# Substitutions in an antibody Fv against glycine cleavage system H protein

The target is bacterial glycine cleavage system H protein: MSTIPENLKYADSHEWVLDNGDGTVTVGITDHAQDLLGDVVYVELPEVGTEVTATEQFSLVESVKAASDIYAPVNGEVIEVNDALNDAPELINEAPFEGAWIAKIKLSNAADLDKLLDAAGYSATIA

The starting Fv, numbered sequentially along each chain, is: VH: QITLKESGPTLVKPTQTLTLTCTFSGFSESFSRLRASWIRQPPGKALEWLASIFSLRVTKYNPSLKSRLTVTKDTSKNQVVLTMTNMDPVDTATYYCARRHDEDFDYWGQGTLVTVSS VL: DIQMTQSPSSLSTSVGDRVTITCRASQDIKKSLAWYQQKPGKAPKLLIYDASSLQSGVASRFSGSGSGTDFTFTISSLQPEDVATYFCQQNGRGYSTFGQGTKLEIK

The two are predicted to dock like this:
């Protein structure tokens, strides 16, 4: 059974979003997504300074099974990436919500968070 | 129908570097996204996985052989290339390339026997 | 480093018999296990993936089962063309390991 933290927002494409409270968000992929993917072998991190558009690809994860696009859940600018994933892509499988965040994004519009699912809404999409 | 063909020398002297090429044809998808592996089999023995190259150029190597192996893709020639340094008679084997699909090897080349002897 | 232990190492049986080959993984690999058939002088052929899923074009007499560490490959009724060596394979975190093989012969 997938873990779905109550304090996060979600996209139906299986990205989670943490509102950092300062106009930035942290983004990763859910426990459900990593379970579907299988063992992750590579994460293509976005570059710092990249402008991202909600619903468009900004990252990519390759597992033993497939390469899958990761979509930006909000509009904004990438301000930080998790370089630990270069050396330890398996963190995606082991700790999807803690050590395996992908990027931090400075929001263009704080209202983008209101378009995301809460935990109950996301849970309904993966049932 | 995808076809894979191994090519390269069949006789190598000890300490030399082996270079084998796997040429892909008959595929409908982008070659840059194809995932491939090298597997060898000494005569009469088990299969031994050597290396895989994934769609984003990431390579994984058999840990016991990692220091001797390099695998690359040449997208202009639809080829995956294996380089193995410091060959020894115990490396005498049939060398296969195979396509990875999901977690498995669904298409294989016919294999090429490489003999390592003085 | 995941070790795959396959048994038996060889098996001789009659046409029509049920054949069972097992693989044990040294650690939990969930269902990430495949079975291959290799005839003399030929490349391996994928028969079973994801422990139990039959590859397209493979005869229904072949089947697989198991999860975790213990896996079984079965031929429900041995045919003459099934004489081959059979291998299991796992692919954890992009690293593959094959079993040592089971040579199947007809009495």
């Amino acid at each position: 059974m997938s873990t779905i933290p109550e304090n996060l927002k979600y996209a139906d494409s299986h990205e989670w979003v943490l509102d950092n409270g300062d106009g930035t968000v942290t983004v990763g992929i859910t426990d459900h997504a990593q379970d579907l993917l299988g063992d992750v072998v590579y994460v293509e991190l976005p570059e710092v300074g990249t402008e991202v558009t909600a619903t468009e690809q900004f990252s990519l994860v390759e597992s033993v099974k497939a390469a899958s696009d990761i979509y930006a859940p909000v509009n904004g600018e990438v301000i930080e990436v998790n370089d630990a994933l270069n050396d330890a892509p398996e963190l995606i499988n082991e700790a999807p919500f803690e050590g395996a965040w992908i990027a931090k994004i400075k929001l263009s519009n704080a209202a983008d968070l209101d378009k995301l699912l809460d935990a109950a809404g996301y849970s309904a999409t993966i049932a | 129908q995808i076809t894979l063909k191994e090519s390269g020398p069949t006789l190598v002297k000890p300490t030399q570097t082996l270079t084998l090429t796997c040429t892909f044809s008959g595929f409908s998808e982008s070659f840059s996204r194809l995932r491939a592996s090298w597997i060898r089999q000494p005569p009469g023995k088990a299969l031994e996985w050597l290396a895989s190259i994934f769609s984003l150029r990431v390579t994984k190597y058999n840990p016991s052989l990692k220091s001797r192996l390099t695998v690359t893709k040449d997208t202009s020639k639809n080829q995956v290339v294996l380089t193995m340094t410091n060959m020894d008679p115990v490396d005498t084997a049939t060398y296969y390339c195979a396509r990875r699909h999901d977690e498995d090897f669904d298409y294989w080349g016919q294999g090429t026997l490489v003999t390592v002897s003085s | 480093d995941i070790q795959m232990t396959q048994s038996p190492s060889s098996l001789s049986t009659s046409v029509g018999d049920r054949v069972t080959i097992t693989c044990r993984a040294s650690q939990d690999i969930k269902k990430s296990l495949a079975w291959y058939q290799q005839k003399p002088g030929k490349a391996p052929k994928l028969l079973i993936y994801d422990a139990s899923s039959l590859q397209s074009g493979v005869a229904s007499r072949f089947s697989g089962s198991g999860s975790g560490t213990d896996f079984t490959f079965t031929i429900s009724s041995l045919q003459p063309e099934d004489v081959a060596t059979y291998f299991c394979q796992q692919n954890g975190r992009g690293y593959s390991t094959f079993g040592q093989g089971t040579k199947l012969e007809i009495k």

All structures and outcomes described here are computed predictions, plausible but untested by experiment.

## Design 1

The heavy chain receives L56->Y and T59->I. L56 rests against target Y42 and L60 and hydrogen-bonds through its backbone to target E62, while T59 makes no consistent contact. Predicted binding is enhanced, and the pair is carried forward as the working design.

Y56 keeps the leucine's contacts and adds packing against target E62 and A67, whereas I59 still has no steady partner. The larger ring probably explains the gain, although neither substitution is tested alone.

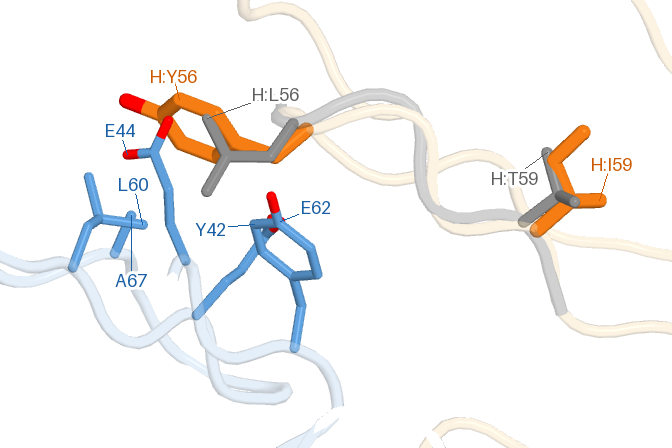
Heavy-chain L56->Y and T59->I (old side chains gray, new orange) with target Y42, L60, E62 and A67 (blue). Dashes in these pictures mark polar contacts in a single prediction; the discussion ignores those that don't recur across predictions.

## Design 2

Heavy-chain F31->M alters a residue without lasting target contact, and Y56->E replaces the ring lying against target Y42, L60, E62 and A67. Modelled binding comes out far weaker than for the working design, with no reliable pose. A carboxylate plausibly suits neither the hydrophobic patch nor the acidic target E62, though F31->M may contribute.

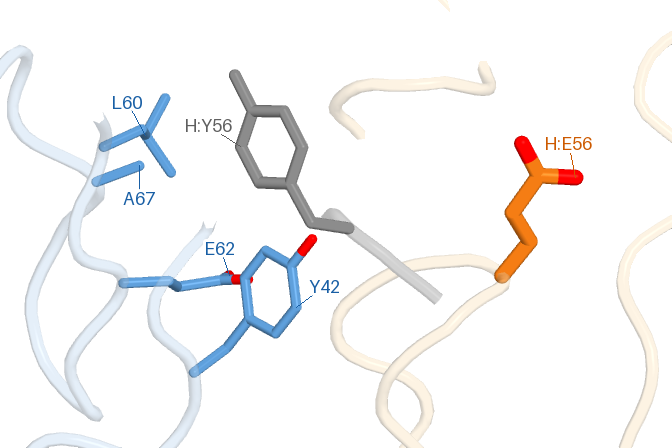
Heavy-chain Y56->E overlaid on the earlier pose, with target Y42, L60, E62 and A67.

## Design 3

Heavy-chain S55->L replaces a serine that hydrogen-bonds to target E62 through both backbone and side chain. The substitution is predicted to loosen binding greatly, and the Fv's placement becomes uncertain. Leucine lacks the hydroxyl and may also crowd the glutamate.

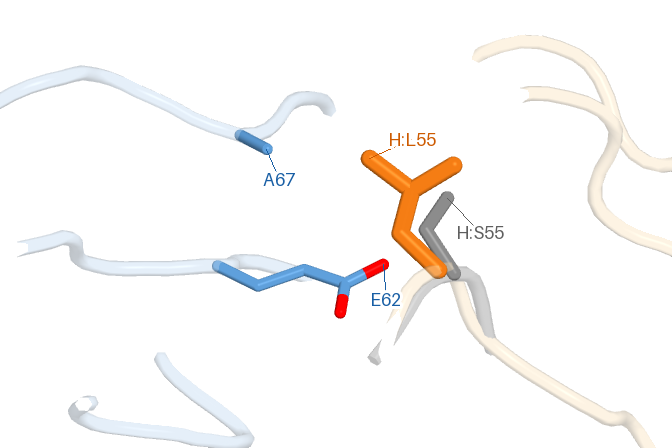
Heavy-chain S55->L with target E62 and A67.

## Design 4

Heavy-chain Y56->L restores leucine at the target's Y42/L60 patch, while light-chain N91->G removes a side chain that grazes target D39 and V64. The computed verdict is a large loss, without a dependable complex. Reversion presumably gives up the ring's extra packing. Since the starting design docks with leucine, the glycine may do further harm by making its loop more flexible.

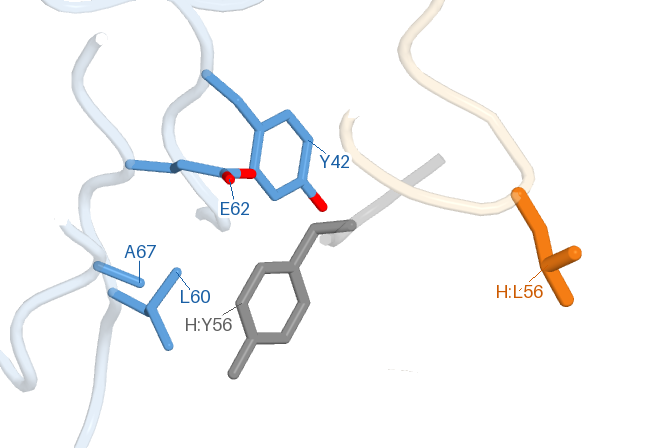
Heavy-chain Y56->L overlaid on the earlier pose, with target Y42, L60, E62 and A67.

## Design 5

Heavy-chain R35->Y replaces an arginine that hydrogen-bonds to the target backbone at S63, V64 and K65. Heavy-chain Y56->W enlarges the ring against target Y42 and L60. The variant is dropped, as it is expected to bind far worse. No clear pose emerges, so lost hydrogen bonds and excess bulk both remain possible causes.

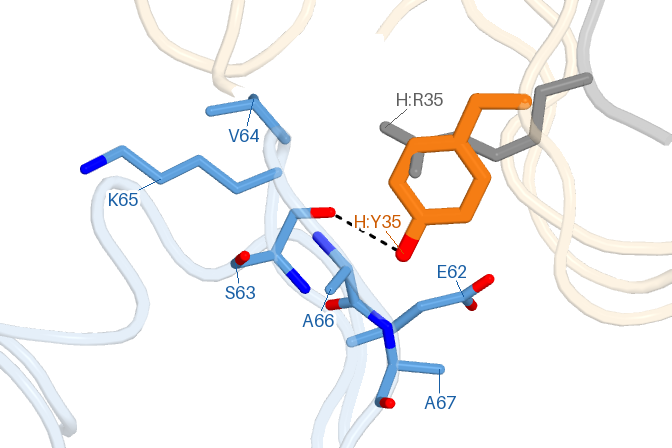
Heavy-chain R35->Y with target E62 through A67.

## Design 6

Heavy-chain S55->H and Y56->H change both residues that hydrogen-bond to target E62. Against the working design, the variant ranks far lower for predicted binding and cannot be placed reliably. Histidine may be too large to reproduce the serine's bond and too polar to match the tyrosine's packing.

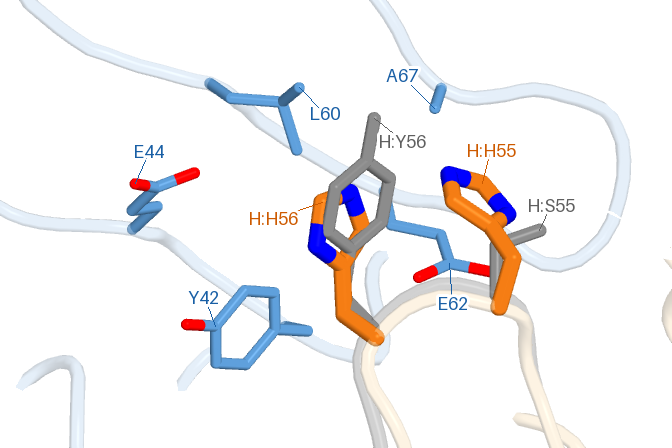
Heavy-chain S55->H and Y56->H with target Y42, L60, E62 and A67.

## Design 7

Here heavy-chain R35->Q and light-chain R93->N are examined. The first arginine binds the target's S63–K65 backbone. The second forms a salt bridge with target E94, lies against D39 and E90, and bonds to D39 through its own backbone. Predicted binding is greatly diminished.

Heavy-chain Q35 bonds to target E62 and the S63 backbone, and light-chain N93 keeps only the backbone bond. A new salt bridge between heavy-chain R33 and target D69 does not compensate. The shorter, neutral amides probably lack the necessary reach and charge.

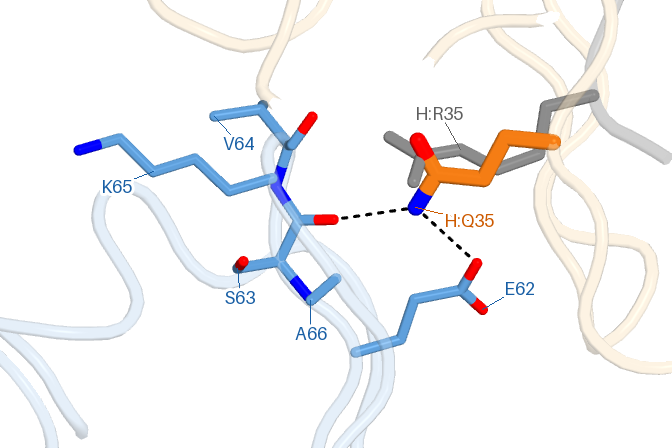
Heavy-chain R35->Q with target E62 through A66.

## Design 8

Heavy-chain R35->Y and S55->H alter the partners of the target's S63–K65 backbone and E62, respectively. Modelled binding comes out much weaker than for the working design. No trustworthy pose remains, possibly because two neighbouring sets of hydrogen bonds are disturbed together.

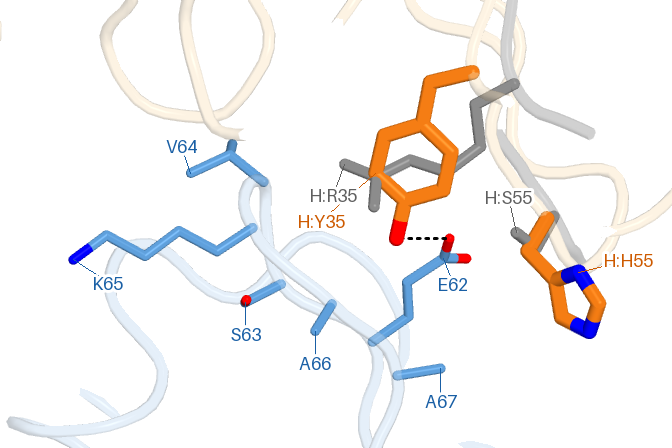
Heavy-chain R35->Y and S55->H with target E62 through A67.

## Design 9

Heavy-chain R35->Q shortens the residue holding the target backbone, and heavy-chain F54->T removes a ring seated against target V41 and E62. Together they are predicted to loosen binding sharply, leaving the complex unresolved. Threonine probably covers less of this surface, but its effect cannot be separated from the arginine's loss.

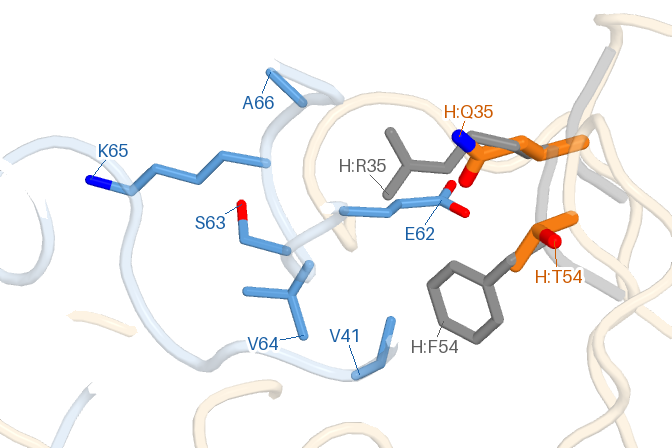
Heavy-chain R35->Q and F54->T overlaid on the earlier pose, with target V41 and E62 through A66.

## Design 10

Heavy-chain S55->R replaces the serine bonded to target E62, and heavy-chain E103->D shortens a side chain lying along target V64 and K65. The computed result is a large loss, with no settled pose. Arginine may be too bulky despite its complementary charge, and aspartate may fall short of the target.

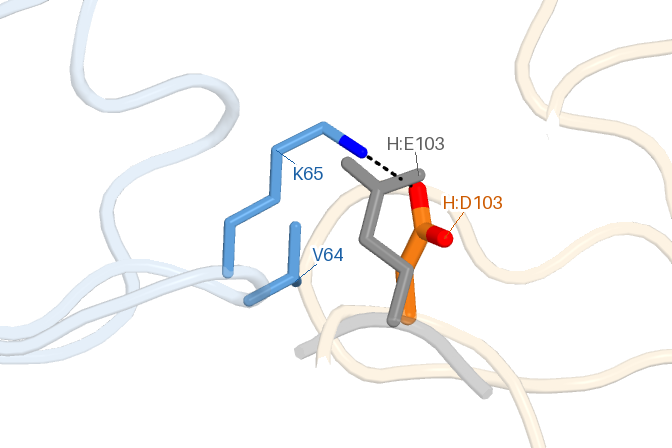
Heavy-chain E103->D with target V64 and K65.

## Design 11

Heavy-chain R35->T and light-chain R93->G remove the arginines that engage the target's S63–K65 backbone and its acidic D39, E90 and E94. Expected to bind far worse, the variant is set aside. Its pose is uncertain, but neither small residue seems able to span the same distance.

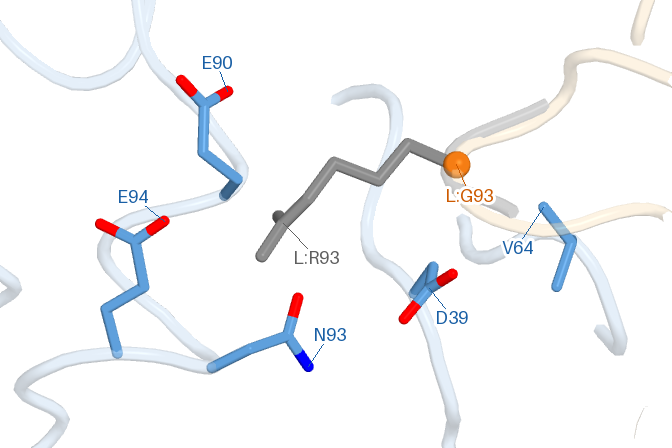
Light-chain R93->G with target D39, E90 and E94.

## Design 12

Heavy-chain R35->Y, at the contact with the target's S63–K65 backbone, is paired with light-chain G94->V, where glycine only brushes target V41 and V64. The variant ranks below the working design for predicted binding.

Heavy-chain Y35 hydrogen-bonds to target E62 and the S63 and A66 backbone, and lies against E62 and V64–A66. Light-chain V94 contacts target D39 and V64, with a backbone bond to D39, and heavy-chain F54 also reaches V64. However, heavy-chain Y56 loses target A67, and light-chain R93 loses its bond to target D39 and its contact with E90. The new contacts apparently do not repay those displaced.

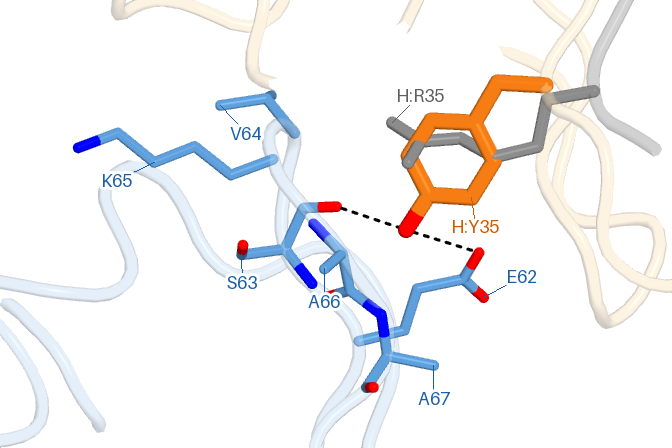
Heavy-chain R35->Y beside target E62 through A67.

## Design 13

Heavy-chain F54->R puts a charged side chain in place of the ring against target V41 and E62. Predicted binding is strongly diminished, and no reliable complex results. The site seems to need hydrophobic packing more than a countercharge to target E62.

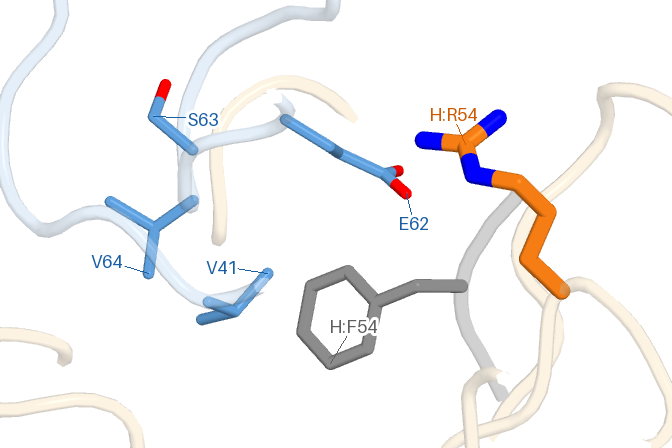
Heavy-chain F54->R overlaid on the earlier pose, with target V41 and E62 through V64.

## Design 14

Heavy-chain R35->Y is made alone, replacing the arginine bonded to the target's S63–K65 backbone. Modelled binding comes out far weaker, without a dependable pose. A single hydroxyl probably cannot stand in for the guanidinium's several donors. The milder loss in design 12 suggests that light-chain G94->V partly offsets this substitution.

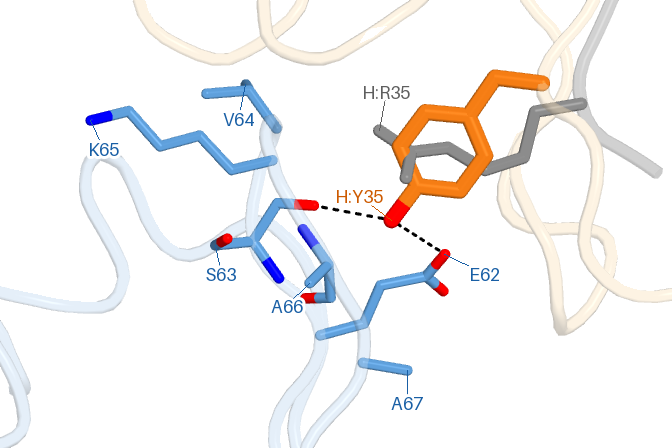
Heavy-chain R35->Y and the target segment from E62 to A67.

## Design 15

Heavy-chain R100->Y replaces a CDR-H3 arginine in marginal contact with target V64. The substitution is predicted to tighten binding greatly and joins the working design.

Y100 hydrogen-bonds to the backbone of target V64. Its rigid ring probably positions the hydroxyl against the segment that heavy-chain R35 already holds. Removing a positive charge near target K65 may also help, although the contacts do not establish this.

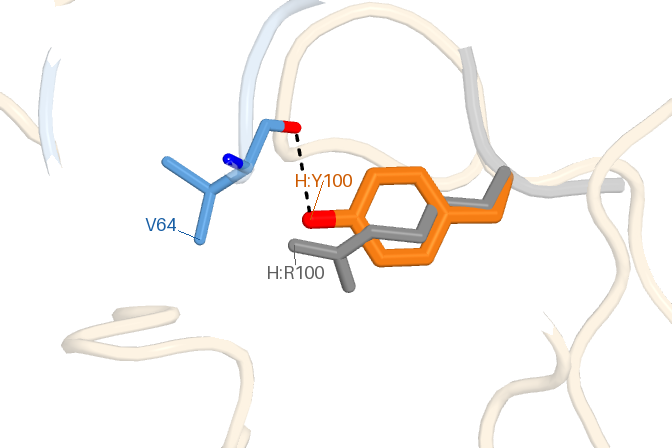
Heavy-chain R100->Y with target V64.

## Design 16

Heavy-chain R35->H and S55->T change the residues bonded to the target's S63–K65 backbone and E62. The computed verdict against the updated working design is a large loss, with uncertain placement. Histidine probably lacks arginine's reach. Threonine keeps a hydroxyl, and whether it would be tolerated alone is unknown.

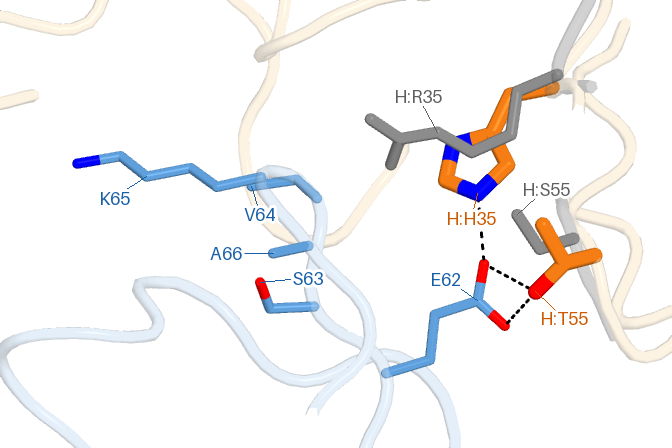
Heavy-chain R35->H and S55->T with target E62 through A66.

## Final design and target preferences

Design 15 is the best overall. It carries heavy-chain L56->Y, T59->I and R100->Y and is predicted to bind far better than the starting Fv, with a confidently modelled interface.

Its sequence is: VH: QITLKESGPTLVKPTQTLTLTCTFSGFSESFSRLRASWIRQPPGKALEWLASIFSYRVIKYNPSLKSRLTVTKDTSKNQVVLTMTNMDPVDTATYYCARYHDEDFDYWGQGTLVTVSS VL: DIQMTQSPSSLSTSVGDRVTITCRASQDIKKSLAWYQQKPGKAPKLLIYDASSLQSGVASRFSGSGSGTDFTFTISSLQPEDVATYFCQQNGRGYSTFGQGTKLEIK

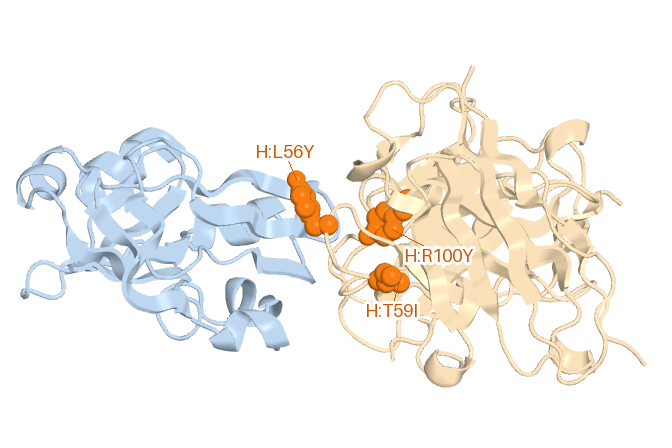
The final complex, with the target pale blue, the binder pale orange and the changed side chains as orange spheres.

The predictions favor hydrogen bonds to the target's S63–K65 backbone, supplied by arginine at heavy-chain 35 and tyrosine at 100, with heavy-chain E103 lying alongside. Around target E62, they favor a small hydroxyl residue, heavy-chain S55, between two rings: F54 against target V41, and Y56 over target Y42, L60 and A67. Heavy-chain R57, V58 and K60 extend the packing on target V41 and Y42. The acidic patch of target D39, E90 and E94 appears to suit a long, positive side chain at light-chain 93, although that position is never changed alone.

The clearest substitutions to avoid are heavy-chain R35->Y, F54->R and S55->L, each predicted to be very costly by itself. Every design that alters one of these three positions fares worse. The predicted gains leave them intact and add packing or a hydrogen bond nearby.